Engineer: The target is an H-type lectin domain-containing protein from Terfezia boudieri, possibly just one domain: MSTGQEFSLSLKVDSGTWSTENVRDGHPVGKTEGRILFSQKFTSVPTVIVSLTSADVSKEFNFRLKVFASHVNLEGFTVHANSWADTKIHSCGVSWLAIGH

The starting binder is an antibody Fv: VH: EVQLQESGPSLVKPSQTLSLTCSVTGDSVTSGAWSWIRKFPGNKLEYMGYIIRSGQTNYHPSLKSRISITRDTSKNQHYLQLSSVTTEDTATYYCANHKYSYWGEGTLVTVSA VL: DIVLTQSPATLSVTPGDSVSLSCRASQSVTNYFHWYQQKSHESPRLLIKYATELVSGIPSRFSGSGSGTDFTLSINSVETEDFGMYFCQQRFSQNLTFGGGTKLEIK

Predicted complex (target, then binder):
């Protein structure tokens, strides 16, 4: 390697949205999940961030919601929107970001 | 009762934009999520995309560069635009609620010179 | 995309027969899986949601079973109005897909 050569890593970024309405109607359930496929494959398993962007919740119960990614591989990941106890989440939406190579 | 009806041209030339309207009665277009589906000759059904209450859309990746789904709350309608059509886009086009419990009657669109 | 393979492609039966239609997914779709009927010159009609839940207004001779990758639609004592196309659908993947269909026809 010659001195002074700049090393630049080429990052891939993929992003999108998802809603519980993709997999279910508005009747609340405690566990909702779905599969998101990247628009192209990564060459190594990317880091995925999921962020809540909207929620339609019952006013009669406490708000308890966790959104996250699991089973991340080169082609996609599983998105989750889970509640617990007596919480009623009619629907929610998320944005996601995948960064890797 | 929710009713859906597709309207638009039955014949479109290659390279043009296909534009279809779905008229919704019995519910507000902003109170639900709405999908477009097409059925090719040979009975193959293909999900195209949807628009949800917030206005967020999702499109099948194979169509993402050519498709647009929008709505007009004052007319209680939602729309499909598919650009750069070819003969392979010849299909019966359906609108439906995103639960797929209500479907329009379908409209055959032929792409031909 | 998650591929749904329906079998058989065509099923010829006499009214009164009981039948089962198969749909296999290329990967797990959990229970986010639905069945539709489409008769000639009609729009698709939702029959079974979430693999096993009979839709209101659908005759009880229809039932669904399975989860994950292997799903079955059963019709107990086929009636003449049941002839037509049957499609499976998954919604687990954001890229919704349908099976290729099974044609139920009179023998």
């Amino acid at each position: 390697m010659s001195t002074g050569q700049e090393f630049s890593l080429s990052l891939k970024v993929d992003s999108g949205t998802w809603s519980t309405e993709n997999v279910r109607d508005g009747h609340p359930v405690g566990k909702t999940e779905g599969r998101i496929l990247f628009s192209q494959k990564f060459t190594s398993v990317p880091t995925v961030i999921v962020s809540l962007t909207s929620a339609d919740v019952s006013k009669e119960f406490n708000f308890r919601l966790k959104v996250f990614a699991s089973h991340v591989n080169l082609e996609g990941f599983t998105v989750h929107a889970n509640s617990w106890a007596d919480t009623k989440i009619h629907s929610c939406g998320v944005s996601w970001l995948a960064i890797g190579h | 009762e929710v009713q859906l009806q597709e309207s638009g041209p039955s014949l479109v030339k290659p390279s043009q934009t296909l534009s279809l309207t779905c008229s919704v009665t019995g519910d507000s277009v902003t109170s639900g999520a709405w999908s477009w589906i097409r059925k090719f000759p040979g009975n193959k059904l293909e999900y195209m995309g949807y628009i949800i209450r917030s206005g967020q859309t999702n499109y099948h990746p194979s169509l993402k560069s050519r498709i647009s789904i929008t709505r007009d709350t004052s007319k209680n309608q939602h729309y499909l635009q598919l650009s750069s059509v070819t003969t392979e886009d010849t299909a019966t086009y359906y609108c439906a609620n995103h639960k797929y419990s209500y479907w329009g009657e379908g409209t055959l669109v032929t792409v031909s010179a | 995309d998650i591929v749904l393979t329906q079998s058989p492609a065509t099923l010829s039966v006499t009214p009164g027969d009981s039948v089962s239609l198969s749909c296999r997914a290329s990967q797990s779709v959990t229970n986010y899986f639905h069945w539709y009927q489409q008769k000639s010159h009609e729009s698709p009609r939702l029959l079974i949601k979430y693999a096993t839940e009979l839709v209101s207004g659908i005759p009880s001779r229809f039932s669904g079973s399975g989860s994950g990758t292997d799903f079955t639609l059963s019709i107990n004592s086929v009636e003449t109005e049941d002839f037509g196309m049957y499609f499976c659908q998954q919604r687990f993947s954001q890229n919704l897909t349908f099976g290729g269909g099974t044609k139920l026809e009179i023998k």

How does it sit?

Analyst: All structures and binding effects here are computed, with no experimental measurements. Numbering is sequential along each chain; binder residues are marked heavy or light, and unmarked ones are the target's.

Heavy Tyr50 hydrogen-bonds to Asn22, heavy Arg53 forms a salt bridge with Asp56, and heavy Gln56 and Lys99 touch Thr17 and Asp25 respectively. Light Arg91 bonds to the backbone of Glu21 and Asn22, light Tyr32 lies against Val23 and Glu33, and light Tyr50 meets Arg24 and Asp25. Light Phe92 covers the strand from Glu33 to Arg35, and both it and light Gln94 pair backbones with Arg35.

Engineer: What happens with lysine in place of heavy Tyr50, aspartate in place of light Tyr50 and valine in place of light Leu96?

Analyst: The mutant underperforms the start in silico. Lysine still bonds to Asn22, but the short aspartate loses Arg24 and Asp25, and light Arg91 loses its backbone bonds.

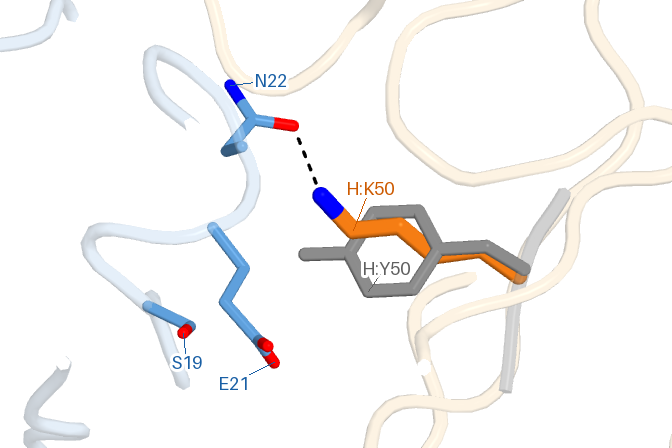
Lysine in place of heavy Tyr50 near Glu21 and Asn22, with the old side chain gray, the new orange and target residues blue. Only one of the repeated predictions is pictured each time, with dashes for its possible hydrogen bonds; the text counts only contacts that most of the models share.

Engineer: Take tryptophan in place of light Tyr32, histidine in place of light Tyr50 and tyrosine in place of light Phe92.

Analyst: This ranks lower. The new tyrosine adds a hydrogen bond to Glu33, but tryptophan trades Glu33 for Arg24, and histidine merely touches Asp25 without the old backbone bond.

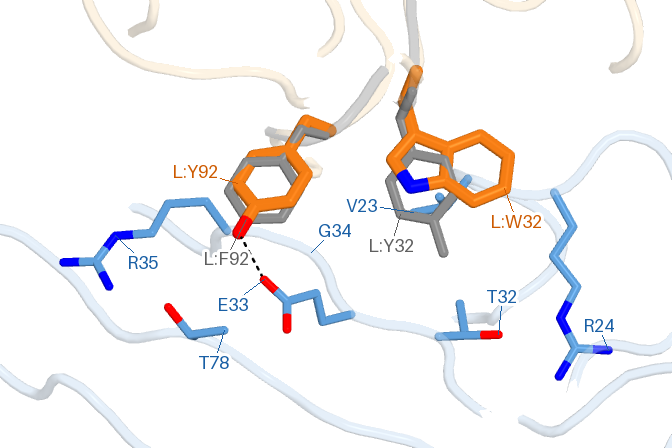
Light Tyr92 and Trp32 beside Val23, Arg24 and Glu33.

Engineer: And threonine in place of heavy Ser54, tyrosine in place of heavy Asn58, aspartate in place of heavy Ser101 and threonine in place of light Ser93?

Analyst: These are predicted to improve binding, and make the new incumbent. Tyrosine spans a gap asparagine leaves, bonding to Thr17 and resting against Asn22. Light Thr93 settles against Arg35, and light Tyr32 gains a backbone bond to Glu33, though light Gln94 loses its own to Arg35. The other edits make little or no contact.

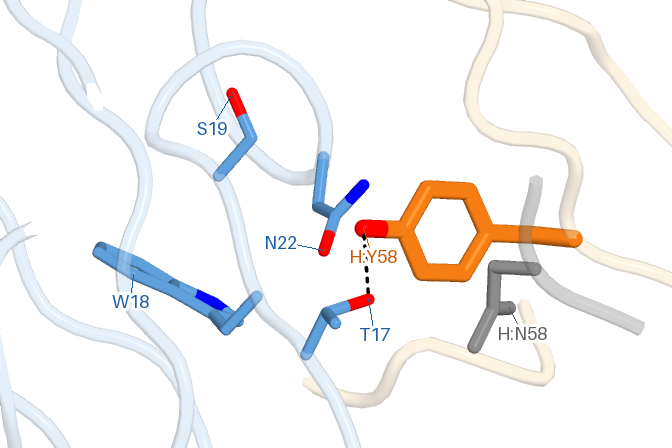
Tyrosine in place of heavy Asn58, near Thr17 and Asn22.

Engineer: What about proline in place of heavy Arg53, aspartate in place of light Thr30 and phenylalanine in place of light Tyr32?

Analyst: It ranks far lower, with no reliable placement on the target, so explanations are tentative. Proline cannot reproduce arginine's salt bridges to Glu21 and Asp56, aspartate might repel Glu33, and phenylalanine lacks tyrosine's hydroxyl.

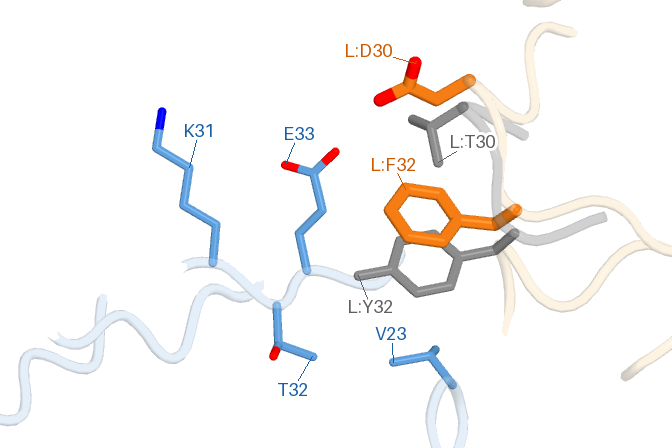
Light Phe32 and Asp30, overlaid on the incumbent's pose, near Val23 and Glu33.

Engineer: Suppose we have asparagine in place of heavy Arg53 and glycine in place of light Thr30.

Analyst: That is expected to hurt. Asparagine hydrogen-bonds to Asp56, but both salt bridges go, suggesting this acidic patch prefers a long, positive side chain. Glycine gives up only a faint touch on Glu33.

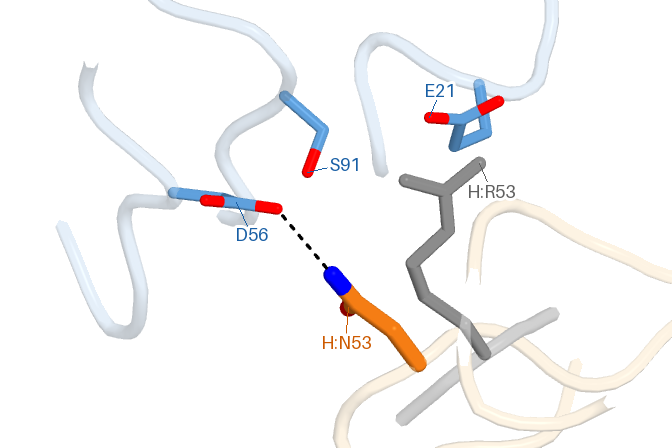
Asparagine in place of heavy Arg53, near Glu21 and Asp56.

Engineer: How about leucine in place of heavy Ile52, asparagine in place of heavy Tyr58 and serine in place of light Thr93?

Analyst: The ranking is essentially unchanged, and the incumbent stays. Asparagine loses Thr17 and Asn22, while leucine and serine only graze the target. Light Gln94 regains its backbone bond to Arg35, which may compensate.

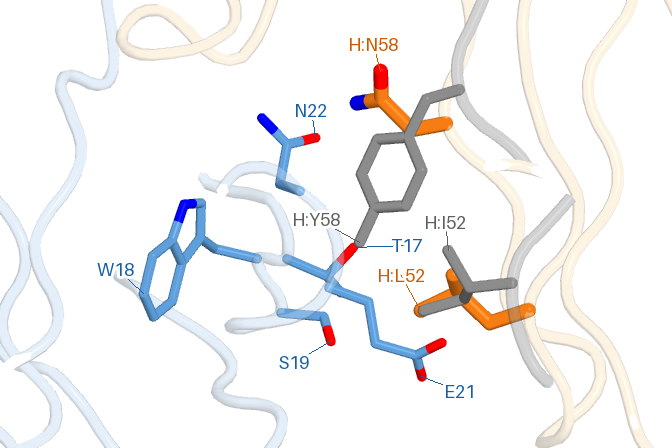
Heavy Asn58 and Leu52 near Thr17, Glu21 and Asn22.

Engineer: Consider proline in place of heavy Ala33, alanine in place of heavy Ile52 and serine in place of heavy Thr54.

Analyst: They are expected to reduce affinity. Proline gains contact with Glu21, but alanine hardly reaches it, having less hydrocarbon to offer than isoleucine. Heavy Tyr58 and light Gln94 lose bonds to Thr17 and Asn22 respectively.

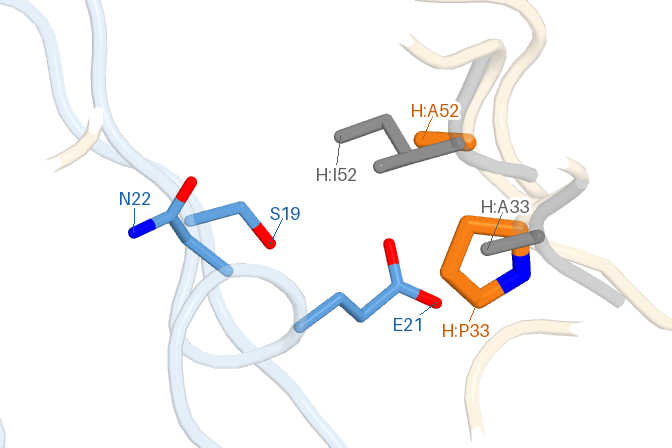
Heavy Ala52 and Pro33 near Ser19 and Glu21.

Engineer: What of leucine in place of heavy Ile52 with glycine in place of heavy Lys99?

Analyst: This mutant outperforms the incumbent in silico and replaces it. Leucine keeps the Glu21 contact, while glycine gives up Asp25. Light Arg91 now touches Val23, and light Gln94 rests against Asn22. Removing lysine may let neighboring loops settle, though neither edit is isolated.

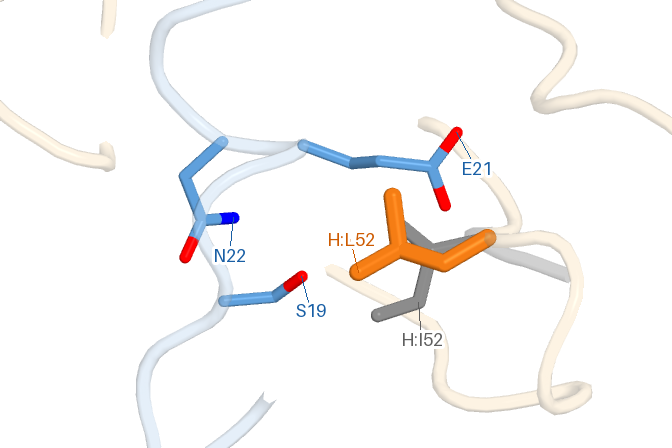
Leucine in place of heavy Ile52, beside Glu21.

Engineer: Now phenylalanine in place of heavy Leu52, arginine in place of light Tyr32 and isoleucine in place of light Arg91?

Analyst: Binding is predicted to be severely impaired. Phenylalanine touches more of the target, but isoleucine's side chain cannot donate the hydrogen bonds to the Glu21 and Asn22 backbone. Light Arg32 loses Glu33 despite their opposite charges, and heavy Tyr58 disengages.

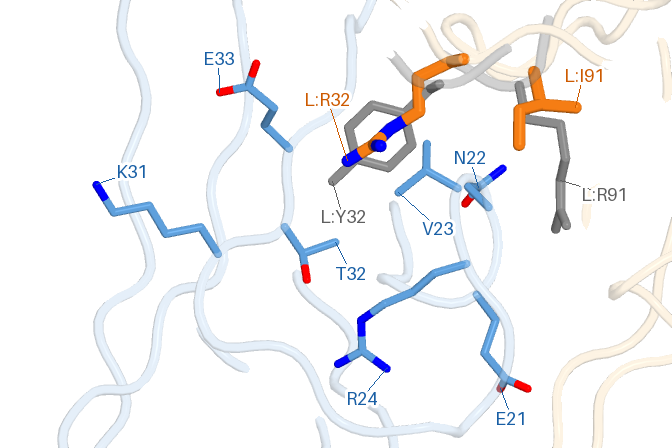
Light Arg32 and Ile91 near Glu21, Asn22, Val23 and Glu33.

Engineer: And threonine in place of heavy Gly99, lysine in place of light Tyr32 and tyrosine in place of light Phe92?

Analyst: It underperforms in silico. Threonine reaches Asp25 and the new tyrosine bonds to Glu33, but lysine keeps only Val23, so charge seems a poor substitute for the ring. Heavy Arg53 also loses its bridge to Asp56.

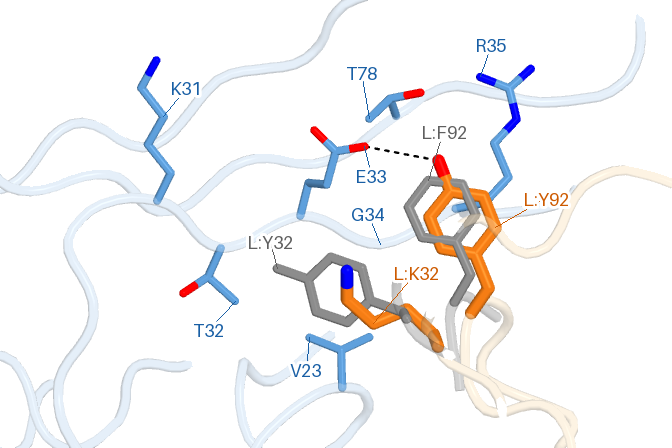
Light Tyr92 and Lys32 near Val23, Glu33 and Arg35.

Engineer: Take arginine in place of heavy Gly32, serine in place of light Thr30 and glutamate in place of light Val55.

Analyst: These are expected to enhance affinity, and all carry into the incumbent. Serine hydrogen-bonds to Glu33, which threonine only brushes. Heavy Arg53 adds a bond to Ser91, and heavy His98 one to the Asn22 backbone. Neither new charged residue steadily touches the target, so any contribution from them is presumably indirect.

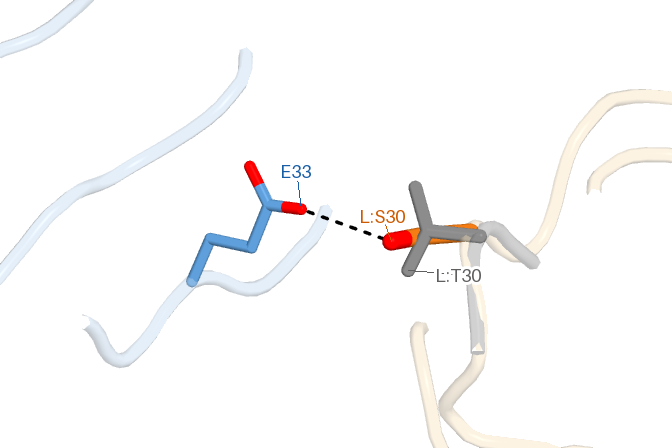
Serine in place of light Thr30, beside Glu33.

Engineer: What about isoleucine in place of light Tyr50 and tryptophan in place of light Phe92?

Analyst: The pair ranks much lower. Tryptophan keeps phenylalanine's contacts, and isoleucine sheds only faint ones, so local changes explain little. Heavy Tyr58 loses Thr17 and Asn22, perhaps because the binder shifts.

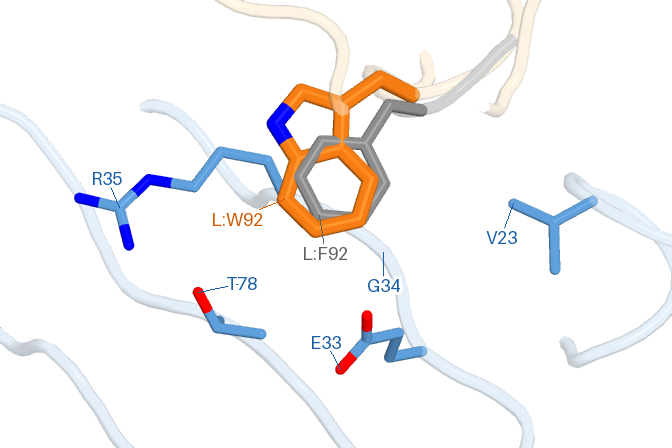
Tryptophan in place of light Phe92, along Glu33, Gly34 and Arg35.

Engineer: How does lysine in place of heavy Tyr50 fare with valine in place of heavy Leu52?

Analyst: It is predicted to impair binding. Lysine adds a backbone bond to Asn22 and valine adds contact with Ser19, but light Arg91 and Gln94 lose backbone bonds to Asn22 and Thr17 respectively. Both mutants with this lysine cost light Arg91 its Asn22 bond, so the two positive groups may compete.

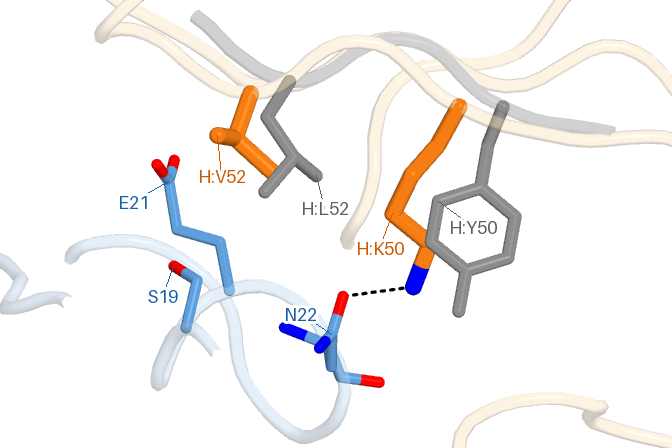
Heavy Val52 and Lys50 near Ser19, Glu21 and Asn22.

Engineer: And tryptophan in place of heavy Tyr50 with methionine in place of light Tyr32?

Analyst: That is expected to hurt considerably. Tryptophan spreads across Ser19, Glu21 and Asn22 without tyrosine's hydrogen bond, and its bulk may explain why heavy Arg53 loses its Asp56 bridge. Methionine holds Val23 but not Glu33.

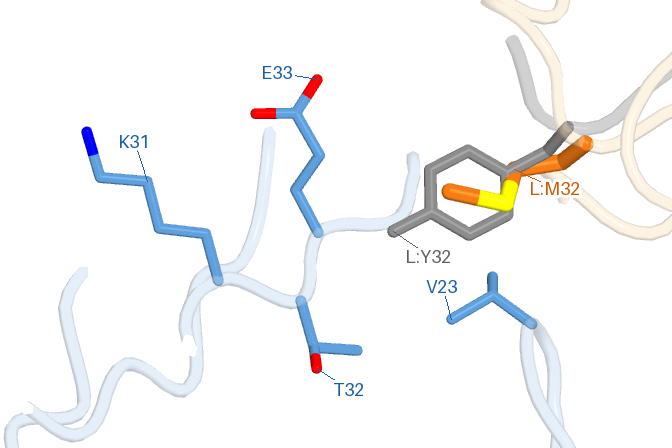
Methionine in place of light Tyr32, near Val23 and Glu33.

Engineer: Consider isoleucine in place of heavy Leu52, serine in place of heavy Tyr58, glutamine in place of light Tyr50 and threonine in place of light Phe92.

Analyst: The mutant underperforms by a wide margin in silico. Isoleucine keeps Glu21, but serine and glutamine have no stable contacts. Threonine retains the backbone pairing with Arg35 while uncovering Glu33 and Gly34, where a flat ring probably suits the absence of a side chain on glycine.

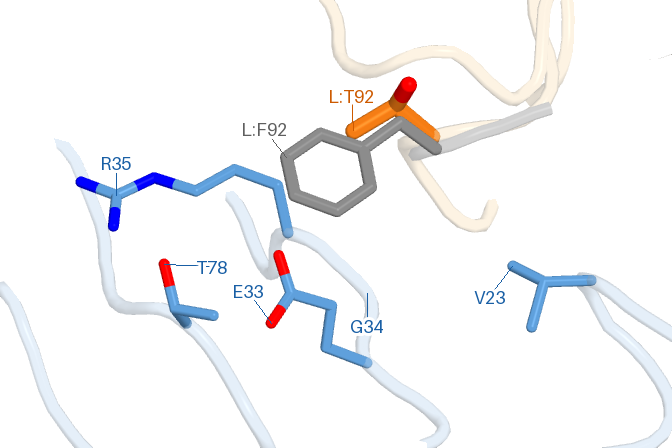
Threonine in place of light Phe92, near Glu33, Gly34 and Arg35.

Engineer: What of lysine in place of heavy Arg53, and phenylalanine in place of each of light Tyr32, Tyr50 and Gln94?

Analyst: A large reduction in affinity is expected. Lysine bridges to Asp56 but no longer Glu21. The rings all find contacts, yet light Phe32 loses the Glu33 backbone bond, and light Phe94 the bonds to Thr17 and Asn22. Heavy Asp101 also ends up near the like-charged Asp25.

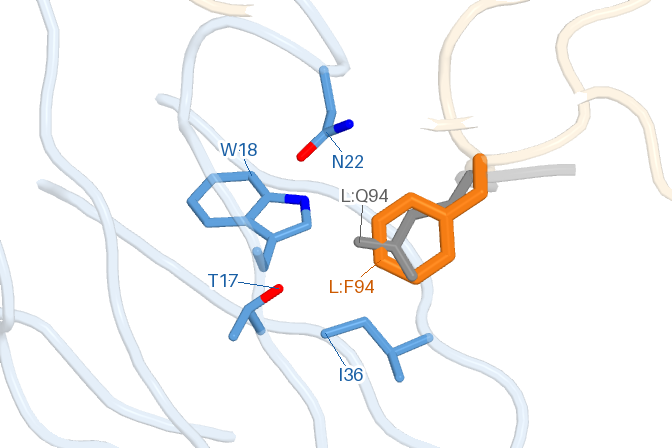
Phenylalanine in place of light Gln94, near Thr17, Trp18 and Asn22.

Engineer: Suppose we have arginine in place of heavy Tyr50, asparagine in place of heavy Leu52, isoleucine in place of heavy Gln56 and glycine in place of light Arg91.

Analyst: It ranks far below the incumbent. The new arginine bonds to Asn22, but asparagine and isoleucine lose touch with the target. Glycine forfeits the backbone bonds to Glu21 and Asn22, likely leaving a hollow in the interface.

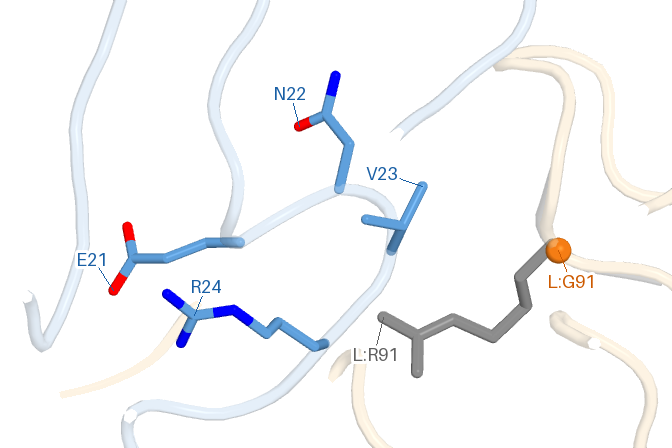
Glycine in place of light Arg91, near Glu21, Asn22 and Val23.

Engineer: And, in the light chain, glycine in place of Ser30, isoleucine in place of both Phe92 and Thr93, and histidine in place of Gln94?

Analyst: These are predicted to impair binding greatly. Light Gly30 and Ile92 both lose Glu33, although light Ile93 keeps Arg35 and Leu37. Histidine only skims Asn22, without glutamine's hydrogen bonds or its contacts with Trp18 and Ile36.

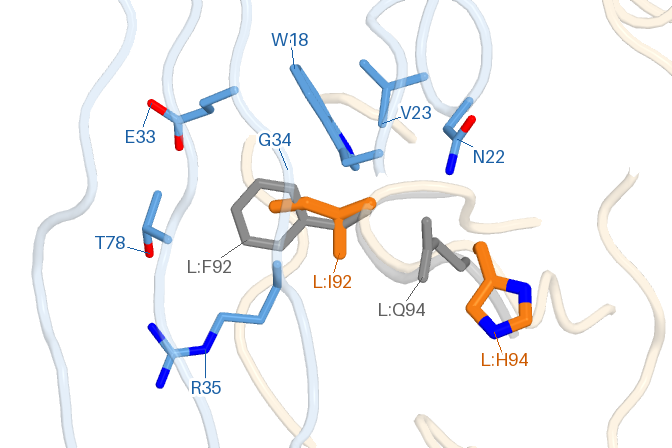
Light Ile92 and His94 near Trp18, Asn22, Glu33 and Arg35.

Engineer: Which design comes out best overall?

Analyst: The incumbent with heavy Arg32, Leu52, Thr54, Tyr58, Gly99 and Asp101, and light Ser30, Glu55 and Thr93. It ranks far higher than the start, with a confidently predicted interface: VH: EVQLQESGPSLVKPSQTLSLTCSVTGDSVTSRAWSWIRKFPGNKLEYMGYILRTGQTYYHPSLKSRISITRDTSKNQHYLQLSSVTTEDTATYYCANHGYDYWGEGTLVTVSA VL: DIVLTQSPATLSVTPGDSVSLSCRASQSVSNYFHWYQQKSHESPRLLIKYATELESGIPSRFSGSGSGTDFTLSINSVETEDFGMYFCQQRFTQNLTFGGGTKLEIK

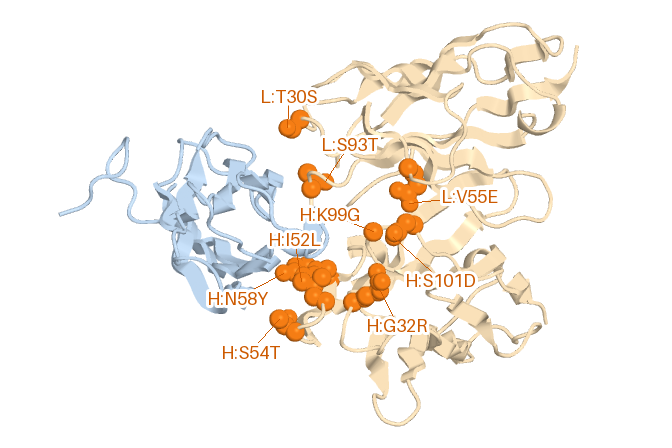
The final complex, target pale blue and binder pale orange, with side chains that differ from the start as orange spheres.

Engineer: What does this target want from a binder?

Analyst: The predictions favor hydrogen-bonding side chains around Asn22: heavy Tyr50 and His98, and light Arg91 and Gln94. They favor heavy Arg53 between Glu21 and Asp56, with a medium-sized aliphatic residue, heavy Leu52, against Glu21. Heavy Tyr58 reaches Thr17, though one mutant without it holds level. From Glu33 to Leu37, they favor the rings of light Tyr32 and Phe92, flanked by the small polar light Ser30 and Thr93.

Since every mutant combines edits, individual preferences are inferences. The predictions argue against shortening heavy Arg53 or light Arg91, replacing either of those light-chain rings or heavy Tyr50, and trading hydrogen bonds for bulk. An extra local contact often comes with losses elsewhere.